Designing a minibinder against an alphaproteobacterial acyl carrier protein

A lone tryptophan in a loop was the most distinctive residue of this site on the target, an acyl carrier protein from Alphaproteobacteria. The site also offered a hydrophobic patch and several acidic side chains, mostly on helices. All structures and binding effects described here were computed, not measured, and may be mistaken.

Target sequence: MTVSTTAIEAIIRDEIRSAQADRPTAKAGWEPQVDSLIMVSIAIRIEEEFNVKLPEAAMPPGGFDDENSCVAVFTQRVVELLDKQQAQQQPEGEKVL

Starting binder, 91 residues: QNLSKKEKRRRKRRKMMYYGDKFEDRIFEAAEVVESEEELLEQIELIMEDILAEVAEEEGEEDFYEAMRLYLRLAKDFLARIALRLKRRRQ

Computed backbone of the complex, before any changes:
């Protein structure tokens, strides 16, 4: 399965915006733009769309102050996981000596 | 007939918000009576156990339980810091 970086980013942006739309608006000024609920929603969506499991370490406990930072971090992790999956499925055939 | 995937995700998020609001409220309440950040973190672990037990009993789905467990684990340290910051600003 080949997945473009642009497609990954679009899915993450869609989930962030959908999750923010579900939030009640009356919050104190201390909430980050992407909080831990939204990060878990992204992780679930990523597992559904790309069949990878994000490690908890990919999700900072304080969330993200803005959408673009969040998209960049999660996209990078998805790319890394997809690359590792492909490398593990095709161990390099070392030359027979 | 079947709910769309988008609507199923929305329902899951709303359930998580319900339990997340309980978690926040109990953390902020605990912060008013503890004497240290370490004591607050100990109380938060007990609060997490209580809420996850309620989730297991009321919702029954393993995937939802695991999502809630992850959510609370990610939120706990941030909420602790915020609760203590707000307490000190009122003093």
């Amino acid at each position: 399965m080949t997945v473009s970086t642009t497609a990954i980013e679009a899915i993450i942006r869609d989930e962030i915006r959908s999750a923010q739309a579900d939030r009640p608006t009356a919050k104190a000024g201390w909430e980050p733009q992407v909080d831990s609920l939204i990060m878990v929603s992204i992780a679930i969506r990523i597992e559904e769309e790309f069949n990878v499991k994000l490690p908890e370490a990919a999700m900072p406990p304080g969330g993200f102050d803005d959408e673009n930072s969040c998209v960049a971090v999660f996209t990078q992790r998805v790319v890394e996981l997809l690359d590792k999956q492909q490398a593990q499925q095709q161990p390099e055939g070392e030359k027979v000596l | 007939q079947n709910l769309s995937k988008k609507e199923k995700r929305r329902r899951k998020r709303r359930k998580m918000m319900y339990y997340g609001d309980k978690f926040e409220d109990r953390i902020f309440e605990a912060a008013e009576v503890v004497e240290s950040e370490e004591e607050l973190l100990e109380q938060i672990e007990l609060i997490m156990e209580d809420i996850l037990a309620e989730v297991a009993e009321e919702e029954g789905e393993e995937d939802f339980y695991e999502a809630m467990r992850l959510y609370l684990r990610l939120a706990k340290d941030f909420l602790a810091r915020i609760a203590l910051r707000l307490k000190r600003r009122r003093q």

The binder used helix 1 mainly for salt bridges and helix 3 mainly for hydrophobic packing. Each trial mutated the template, meaning the best design so far, and was compared with it. Mutations were carried forward only when the design ranked better.

Trial 1, Lys12Met + Arg13Asn in helix 1, ranked worse. Met12 packed against target Ile44, which the lysine had only grazed. However, Arg13 had formed salt bridges with target Glu15 and Asp22 while lying across Ser18, Ala19 and Ser41, and Asn13 offered just a hydrogen bond to Ser41. Those losses probably outweighed the new packing, although the pair did not separate the effects.

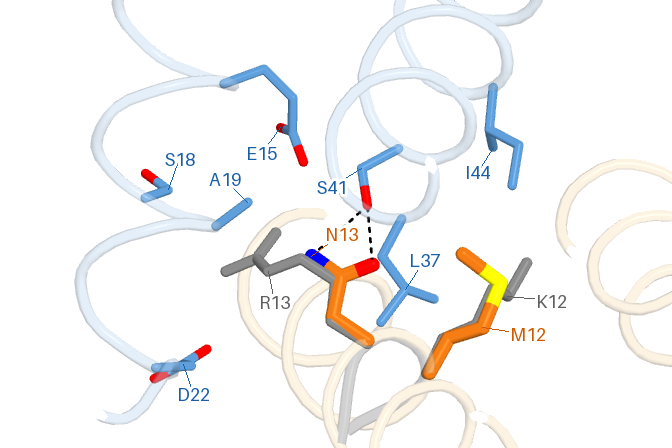
Lys12Met + Arg13Asn, with old side chains in gray, new ones in orange and target residues, including Glu15, Asp22, Ser41 and Ile44, in blue. Only one of the repeated predictions is pictured each time, with dashes for its possible hydrogen bonds; the text goes by what most predictions agree on, which may be fewer bonds.

In trial 2, Phe78Asp in helix 3 was predicted to impair binding. The phenyl ring had rested on Trp30 and Pro32 in the target's loop, whereas the aspartate only brushed target Pro61 and Gly62. A small, charged group was presumably a poor substitute against those rings.

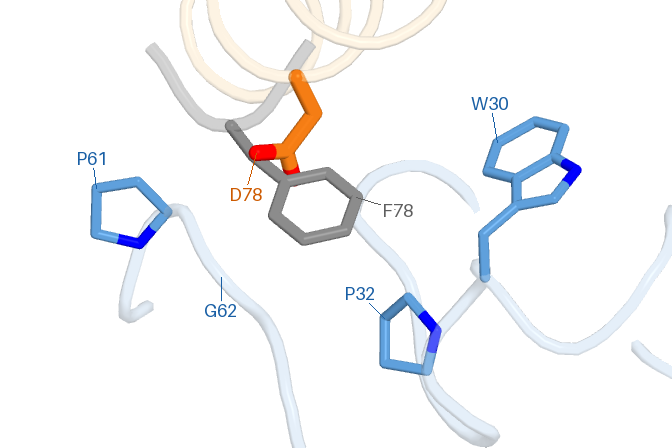
Phe78Asp with target Trp30, Pro32, Pro61 and Gly62.

Trial 3 combined Leu74Lys + Phe78Leu in helix 3 and ranked far worse. Position 74 gave up its packing on target Met59 for glancing contact with Glu31 and Ser36, and Leu78 found no steady partner. The binder shifted, making new contacts elsewhere but pulling its Met16 off target Val40 and its Leu70 off target Glu56 and Met59. Either mutation could have unsettled this hydrophobic face.

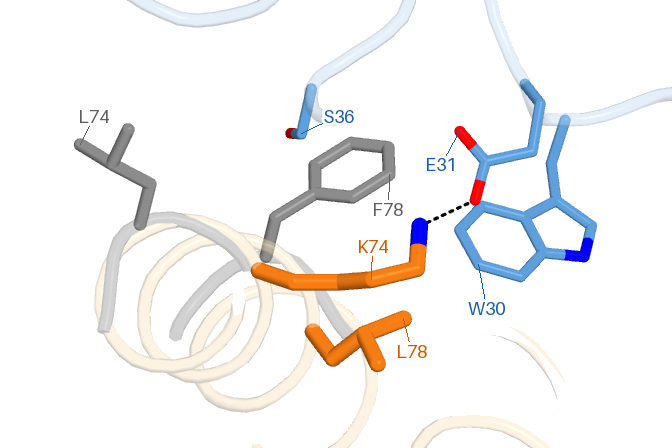
Leu74Lys + Phe78Leu with target Trp30, Glu31 and Ser36, the old binder overlaid on the new pose.

Phe28Met + Phe78Tyr, in trial 4, was predicted to be harmful. Both phenylalanines, one from helix 1 and one from helix 3, had leaned on target Trp30. Met28 made no lasting contact, and Tyr78 merely skimmed target Ser36. Keeping one side chain hydrophobic and the other aromatic was apparently not enough.

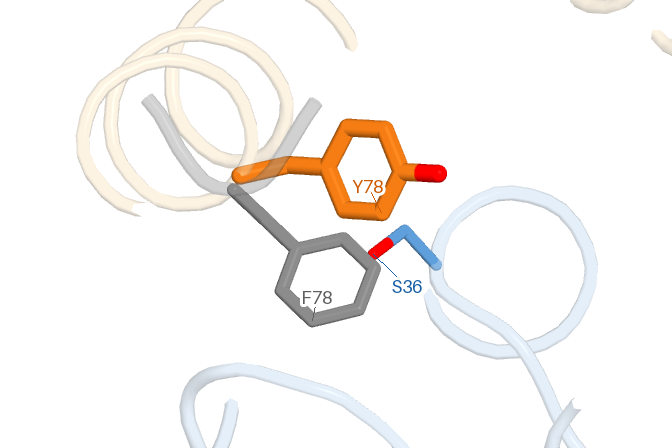
Phe78Tyr with target Ser36, the old binder overlaid on the new pose.

Trial 5, Tyr71His + Leu86Val in helix 3, ranked better and became the template. His71 kept the tyrosine's packing on target Ser36 and Leu37 and added hydrogen bonds to Ser36 and the Leu37 backbone. Binder Leu74 also settled against target Ser36. Position 86 had no steady contact before or after, so the compact, polar imidazole was the likelier cause, though it was not tested alone.

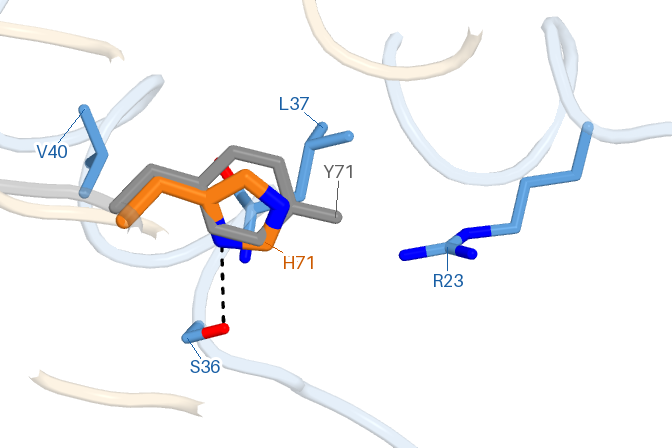
Tyr71His with target Arg23, Ser36, Leu37 and Val40.

Trial 6 tried Arg13Asn alone, and the result was expected to be a much weaker binder. A hydrogen bond to target Glu15 replaced the arginine's salt bridges and packing, and binder Met17 lost touch with target Asp22. Short, neutral asparagine seemed unable to span the two acids, which supported the reading of trial 1.

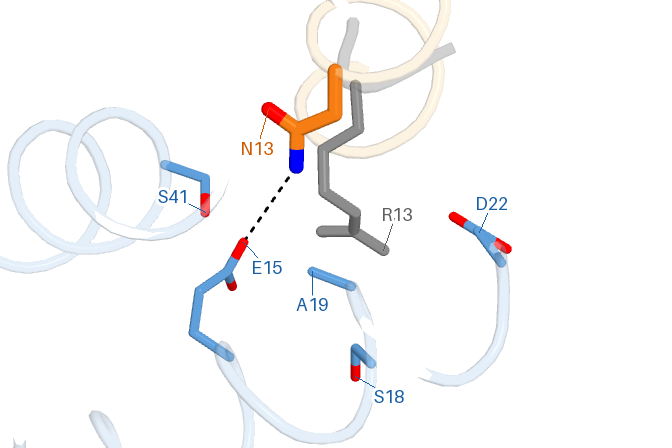
Arg13Asn with target Glu15, Ser18, Ala19, Asp22 and Ser41.

In trial 7, Leu74Arg was predicted to be strongly deleterious. The leucine had sat against target Ser36, Met59 and Pro61. Arginine still packed, now on target Met39, Val40 and Met59, but binder Phe78 came away from target Trp30. Placing a charge among nonpolar side chains probably cost more than the packing returned.

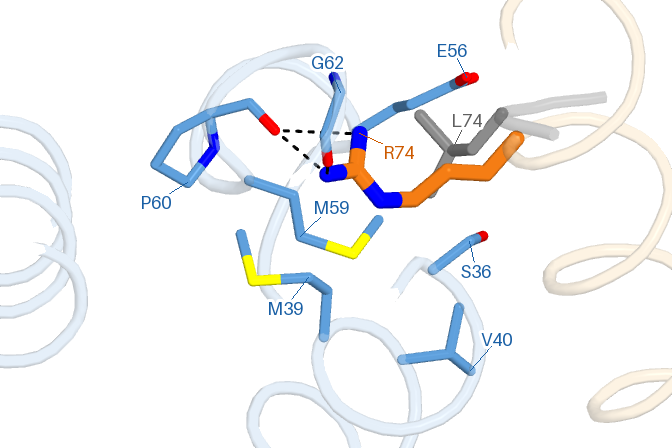
Leu74Arg with target Ser36, Met39, Val40 and Met59.

Arg9Ala in helix 1, trial 8, ranked worse. Alanine still touched target Arg45 and removed the clash of like charges there, but it gave up salt bridges to target Glu15 and Glu48. New contacts from binder Lys5 and Lys6 to acidic target residues apparently did not compensate.

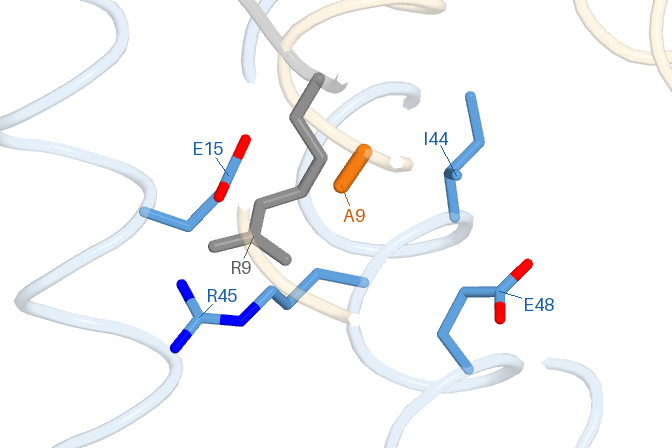
Arg9Ala with target Glu15, Ile44, Arg45 and Glu48.

Trial 9 introduced Leu70Lys + Arg73Leu in helix 3 and was predicted to impair binding severely. Leu70 had covered target Val40, Glu56 and Met59; the lysine kept only Val40 and formed a salt bridge with target Glu47. Leu73 hardly reached target Glu56, the arginine's former salt-bridge partner. The new ion pair seemed a poor trade for both losses.

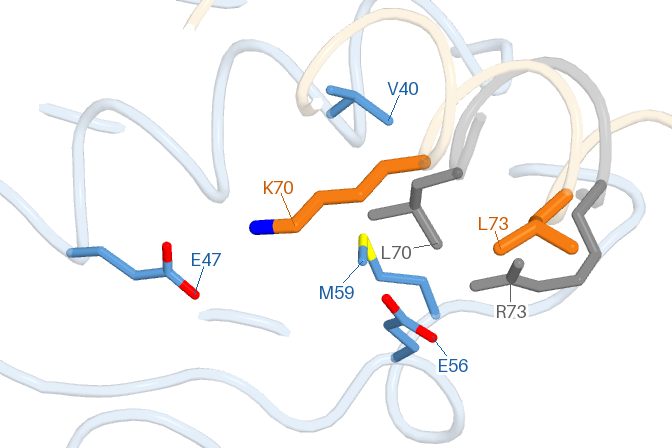
Leu70Lys + Arg73Leu with target Val40, Glu47, Glu56 and Met59.

In trial 10, Arg13Lys + Leu74Val ranked far worse. The binder could not be placed reliably, so there were no new contacts to interpret. Lysine lacks arginine's broad hydrogen-bonding head and valine is shorter than leucine, so either seemingly conservative change may have weakened an anchor.

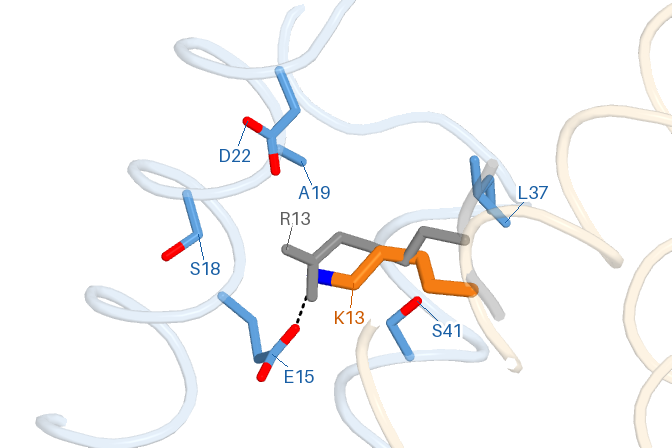
Arg13Lys with target Glu15, Ser18, Ala19, Asp22 and Ser41.

Arg73Lys + Phe78Leu, in trial 11, was predicted to be very harmful. Lys73 left target Glu56 to lie against Val40 and Met59 and hydrogen bond to the target backbone at Met59 and Pro60. Leu78 again had no stable partner, and the binder moved, taking its Met16 off target Leu37 and Val40. Both designs containing Phe78Leu had shifted, which suggested, without isolating it, that the ring helped set the pose.

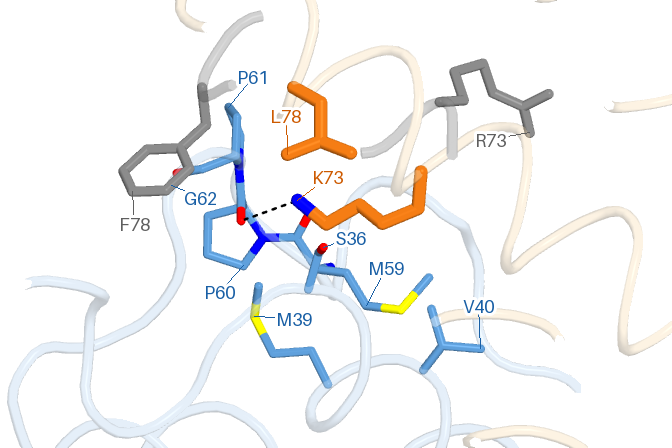
Arg73Lys + Phe78Leu with target Val40, Met59, Pro60 and Gly62.

Trial 12, Glu24Leu + His71Arg, was expected to give a much weaker binder. It removed a helix 1 acid that had sat unfavorably near target Glu31, along with the histidine bonded to target Ser36 and Leu37. No trustworthy pose emerged, so a poor fit of the long arginine remained only a guess.

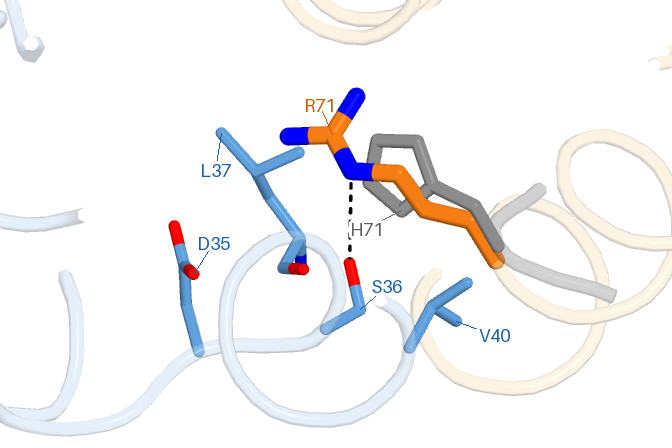
His71Arg with target Asp35, Ser36, Leu37 and Val40.

With Leu74Glu, trial 13 ranked far worse. The leucine that had packed on target Ser36, Met59 and Pro61 was gone, and the binder's placement became uncertain. Charges of both signs had now fared badly as single mutations here, pointing to a need for a nonpolar side chain.

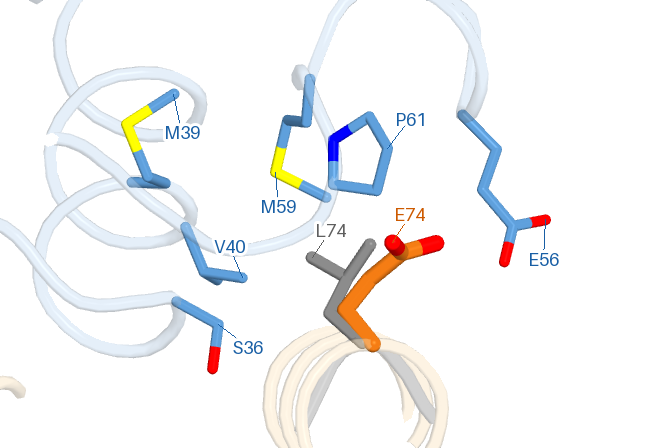
Leu74Glu with target Ser36, Met39, Val40, Met59 and Pro61.

In trial 14, Met17Arg in helix 1 was predicted to improve binding and joined the template. Methionine had touched target Asp22, Arg23 and Leu37; arginine kept the last two, despite bringing its charge close to Arg23. Binder Glu24 also gained a salt bridge with target Lys27. The local contacts did not clearly explain the gain, though extra positive charge may have suited this acidic target.

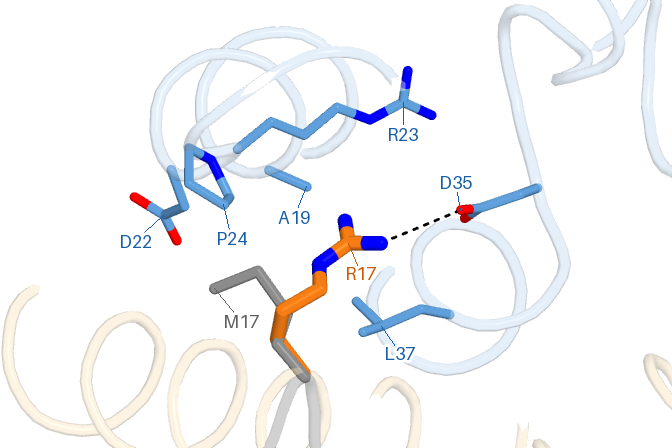
Met17Arg with target Ala19, Asp22, Arg23, Asp35 and Leu37.

Trial 15, Glu24Arg + Val86Arg, was predicted to be beneficial, and both mutations were kept. Position 24 traded its salt bridge with target Lys27 for packing on Trp30, and Arg86 lightly touched the same tryptophan, where valine had made no steady contact. Binder Phe28 regained its packing on that ring, while His71 lost its bond to the target's Leu37 backbone. Arginine often lies favorably against an indole, so fuller coverage of the tryptophan was a plausible reason, with neither mutation isolated.

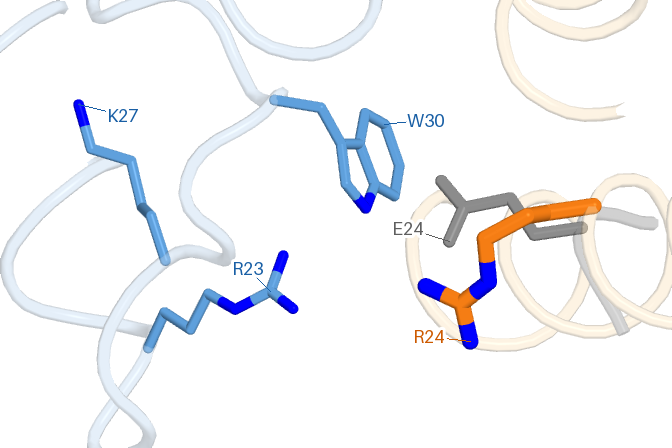
Glu24Arg with target Arg23, Lys27 and Trp30.

Phe28Tyr ranked worse in trial 16. The tyrosine did not hold the phenylalanine's contact with target Trp30, and binder Arg24 and Leu79 lost theirs too. One added hydroxyl seemed enough to disturb the cluster around the tryptophan.

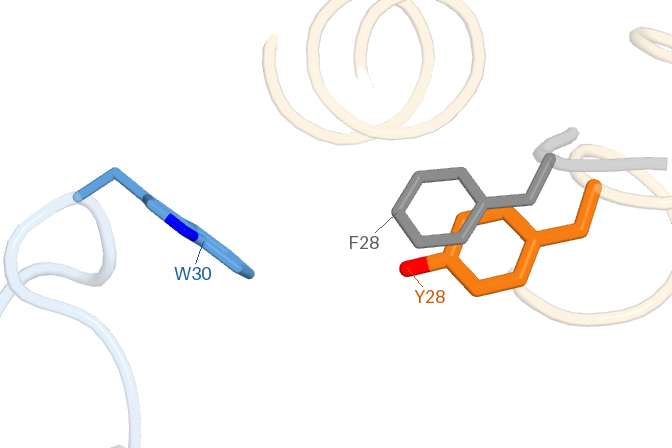
Phe28Tyr with target Trp30.

In trial 17, His71Leu was predicted to impair binding greatly. Leucine could not replace the hydrogen bond to target Ser36, nor did it keep the packing on Ser36 and Leu37. The binder slid into contact with target Ile44 and Glu47, and its helix 1 lost contacts with target Ser41, Val40 and Trp30. The histidine had probably helped hold the helices in register.

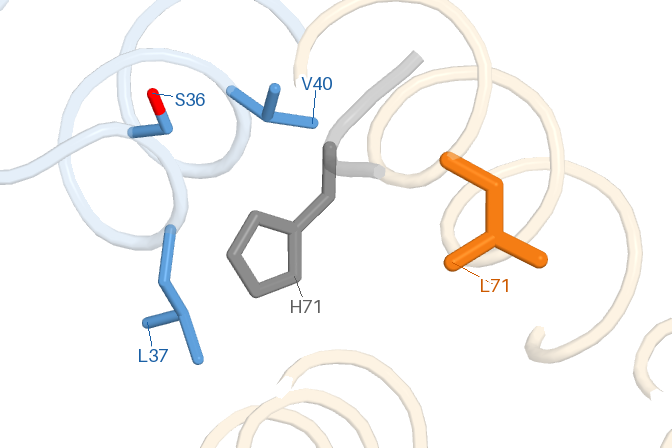
His71Leu with target Ser36, Leu37 and Val40.

Trial 18, Lys5Pro + Phe64Leu, was predicted to be deleterious. Neither position, in helices 1 and 3 respectively, contacted the target steadily before or after, and binder Arg17 and Asp21 even gained salt bridges with target Asp35 and Arg23. The contacts did not explain this result; an effect on the binder's own fold was one possibility.

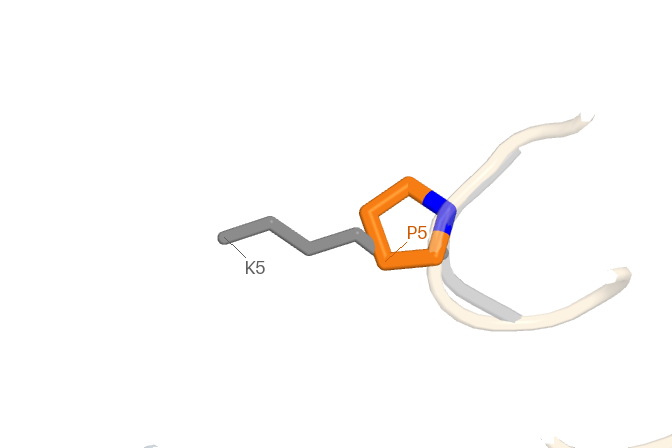
Lys5Pro, with no target residue near enough to be drawn.

Arg9Thr + Arg17His ranked far worse in trial 19. His17 preserved the arginine's hydrogen bond to the target's Ala19 backbone and its packing on Arg23 and Leu37, and added target Pro24. Thr9 lost the salt bridges to target Glu15 and Glu48, the pose changed, and binder Arg13 left target Ser41. The loss at position 9 echoed trial 8, but removing the charge at 17 may also have contributed.

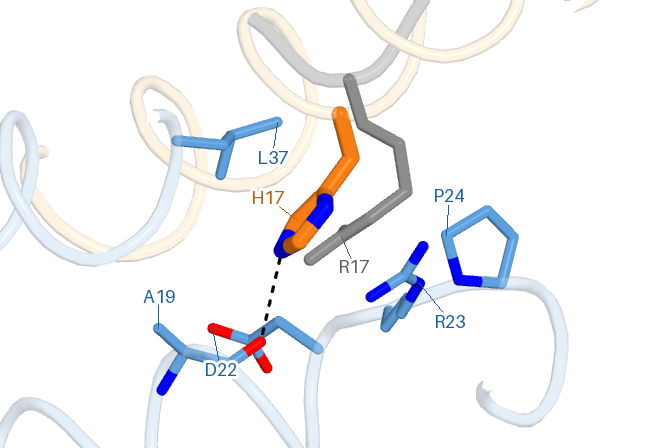
Arg17His with target Ala19, Asp22, Arg23, Pro24 and Leu37.

The best design overall was the template from trial 15, carrying Met17Arg + Glu24Arg + Tyr71His + Leu86Arg relative to the start. It ranked far better than the starting binder, and its interface was predicted with confidence.

Final sequence: QNLSKKEKRRRKRRKMRYYGDKFRDRIFEAAEVVESEEELLEQIELIMEDILAEVAEEEGEEDFYEAMRLHLRLAKDFLARIALRRKRRRQ

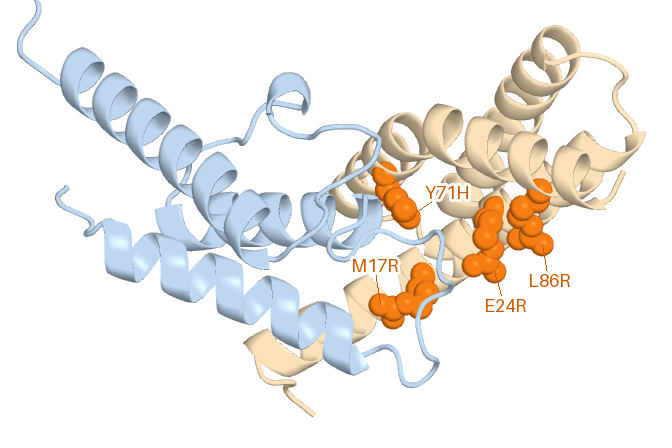
The final complex, with the target in pale blue, the binder in pale orange and side chains that differ from the start as orange spheres.

Against this target's acids, the predictions favored arginines: binder Arg13 between target Glu15 and Asp22, and binder Arg9 between target Glu15 and Glu48. Binder Arg73 paired with target Glu56, though it was only ever changed alongside another residue. Arginine was also preferred to methionine at binder position 17. In the middle of the interface, the predictions favored a histidine at 71 that could both pack and hydrogen bond at target Ser36, with leucines at 74 and, less certainly, 70 covering the patch around target Met59. Target Trp30 was best served by binder Phe28 and Phe78, supported by Leu79 and Ile82, with arginines at 24 and 86 favored as a pair.

The predictions argued against shortening the salt-bridging arginines, putting a charge at binder position 74 or an acid at 78, and replacing His71 with leucine. Even mild substitutions of the phenylalanines around the target's tryptophan appeared only in designs that ranked worse.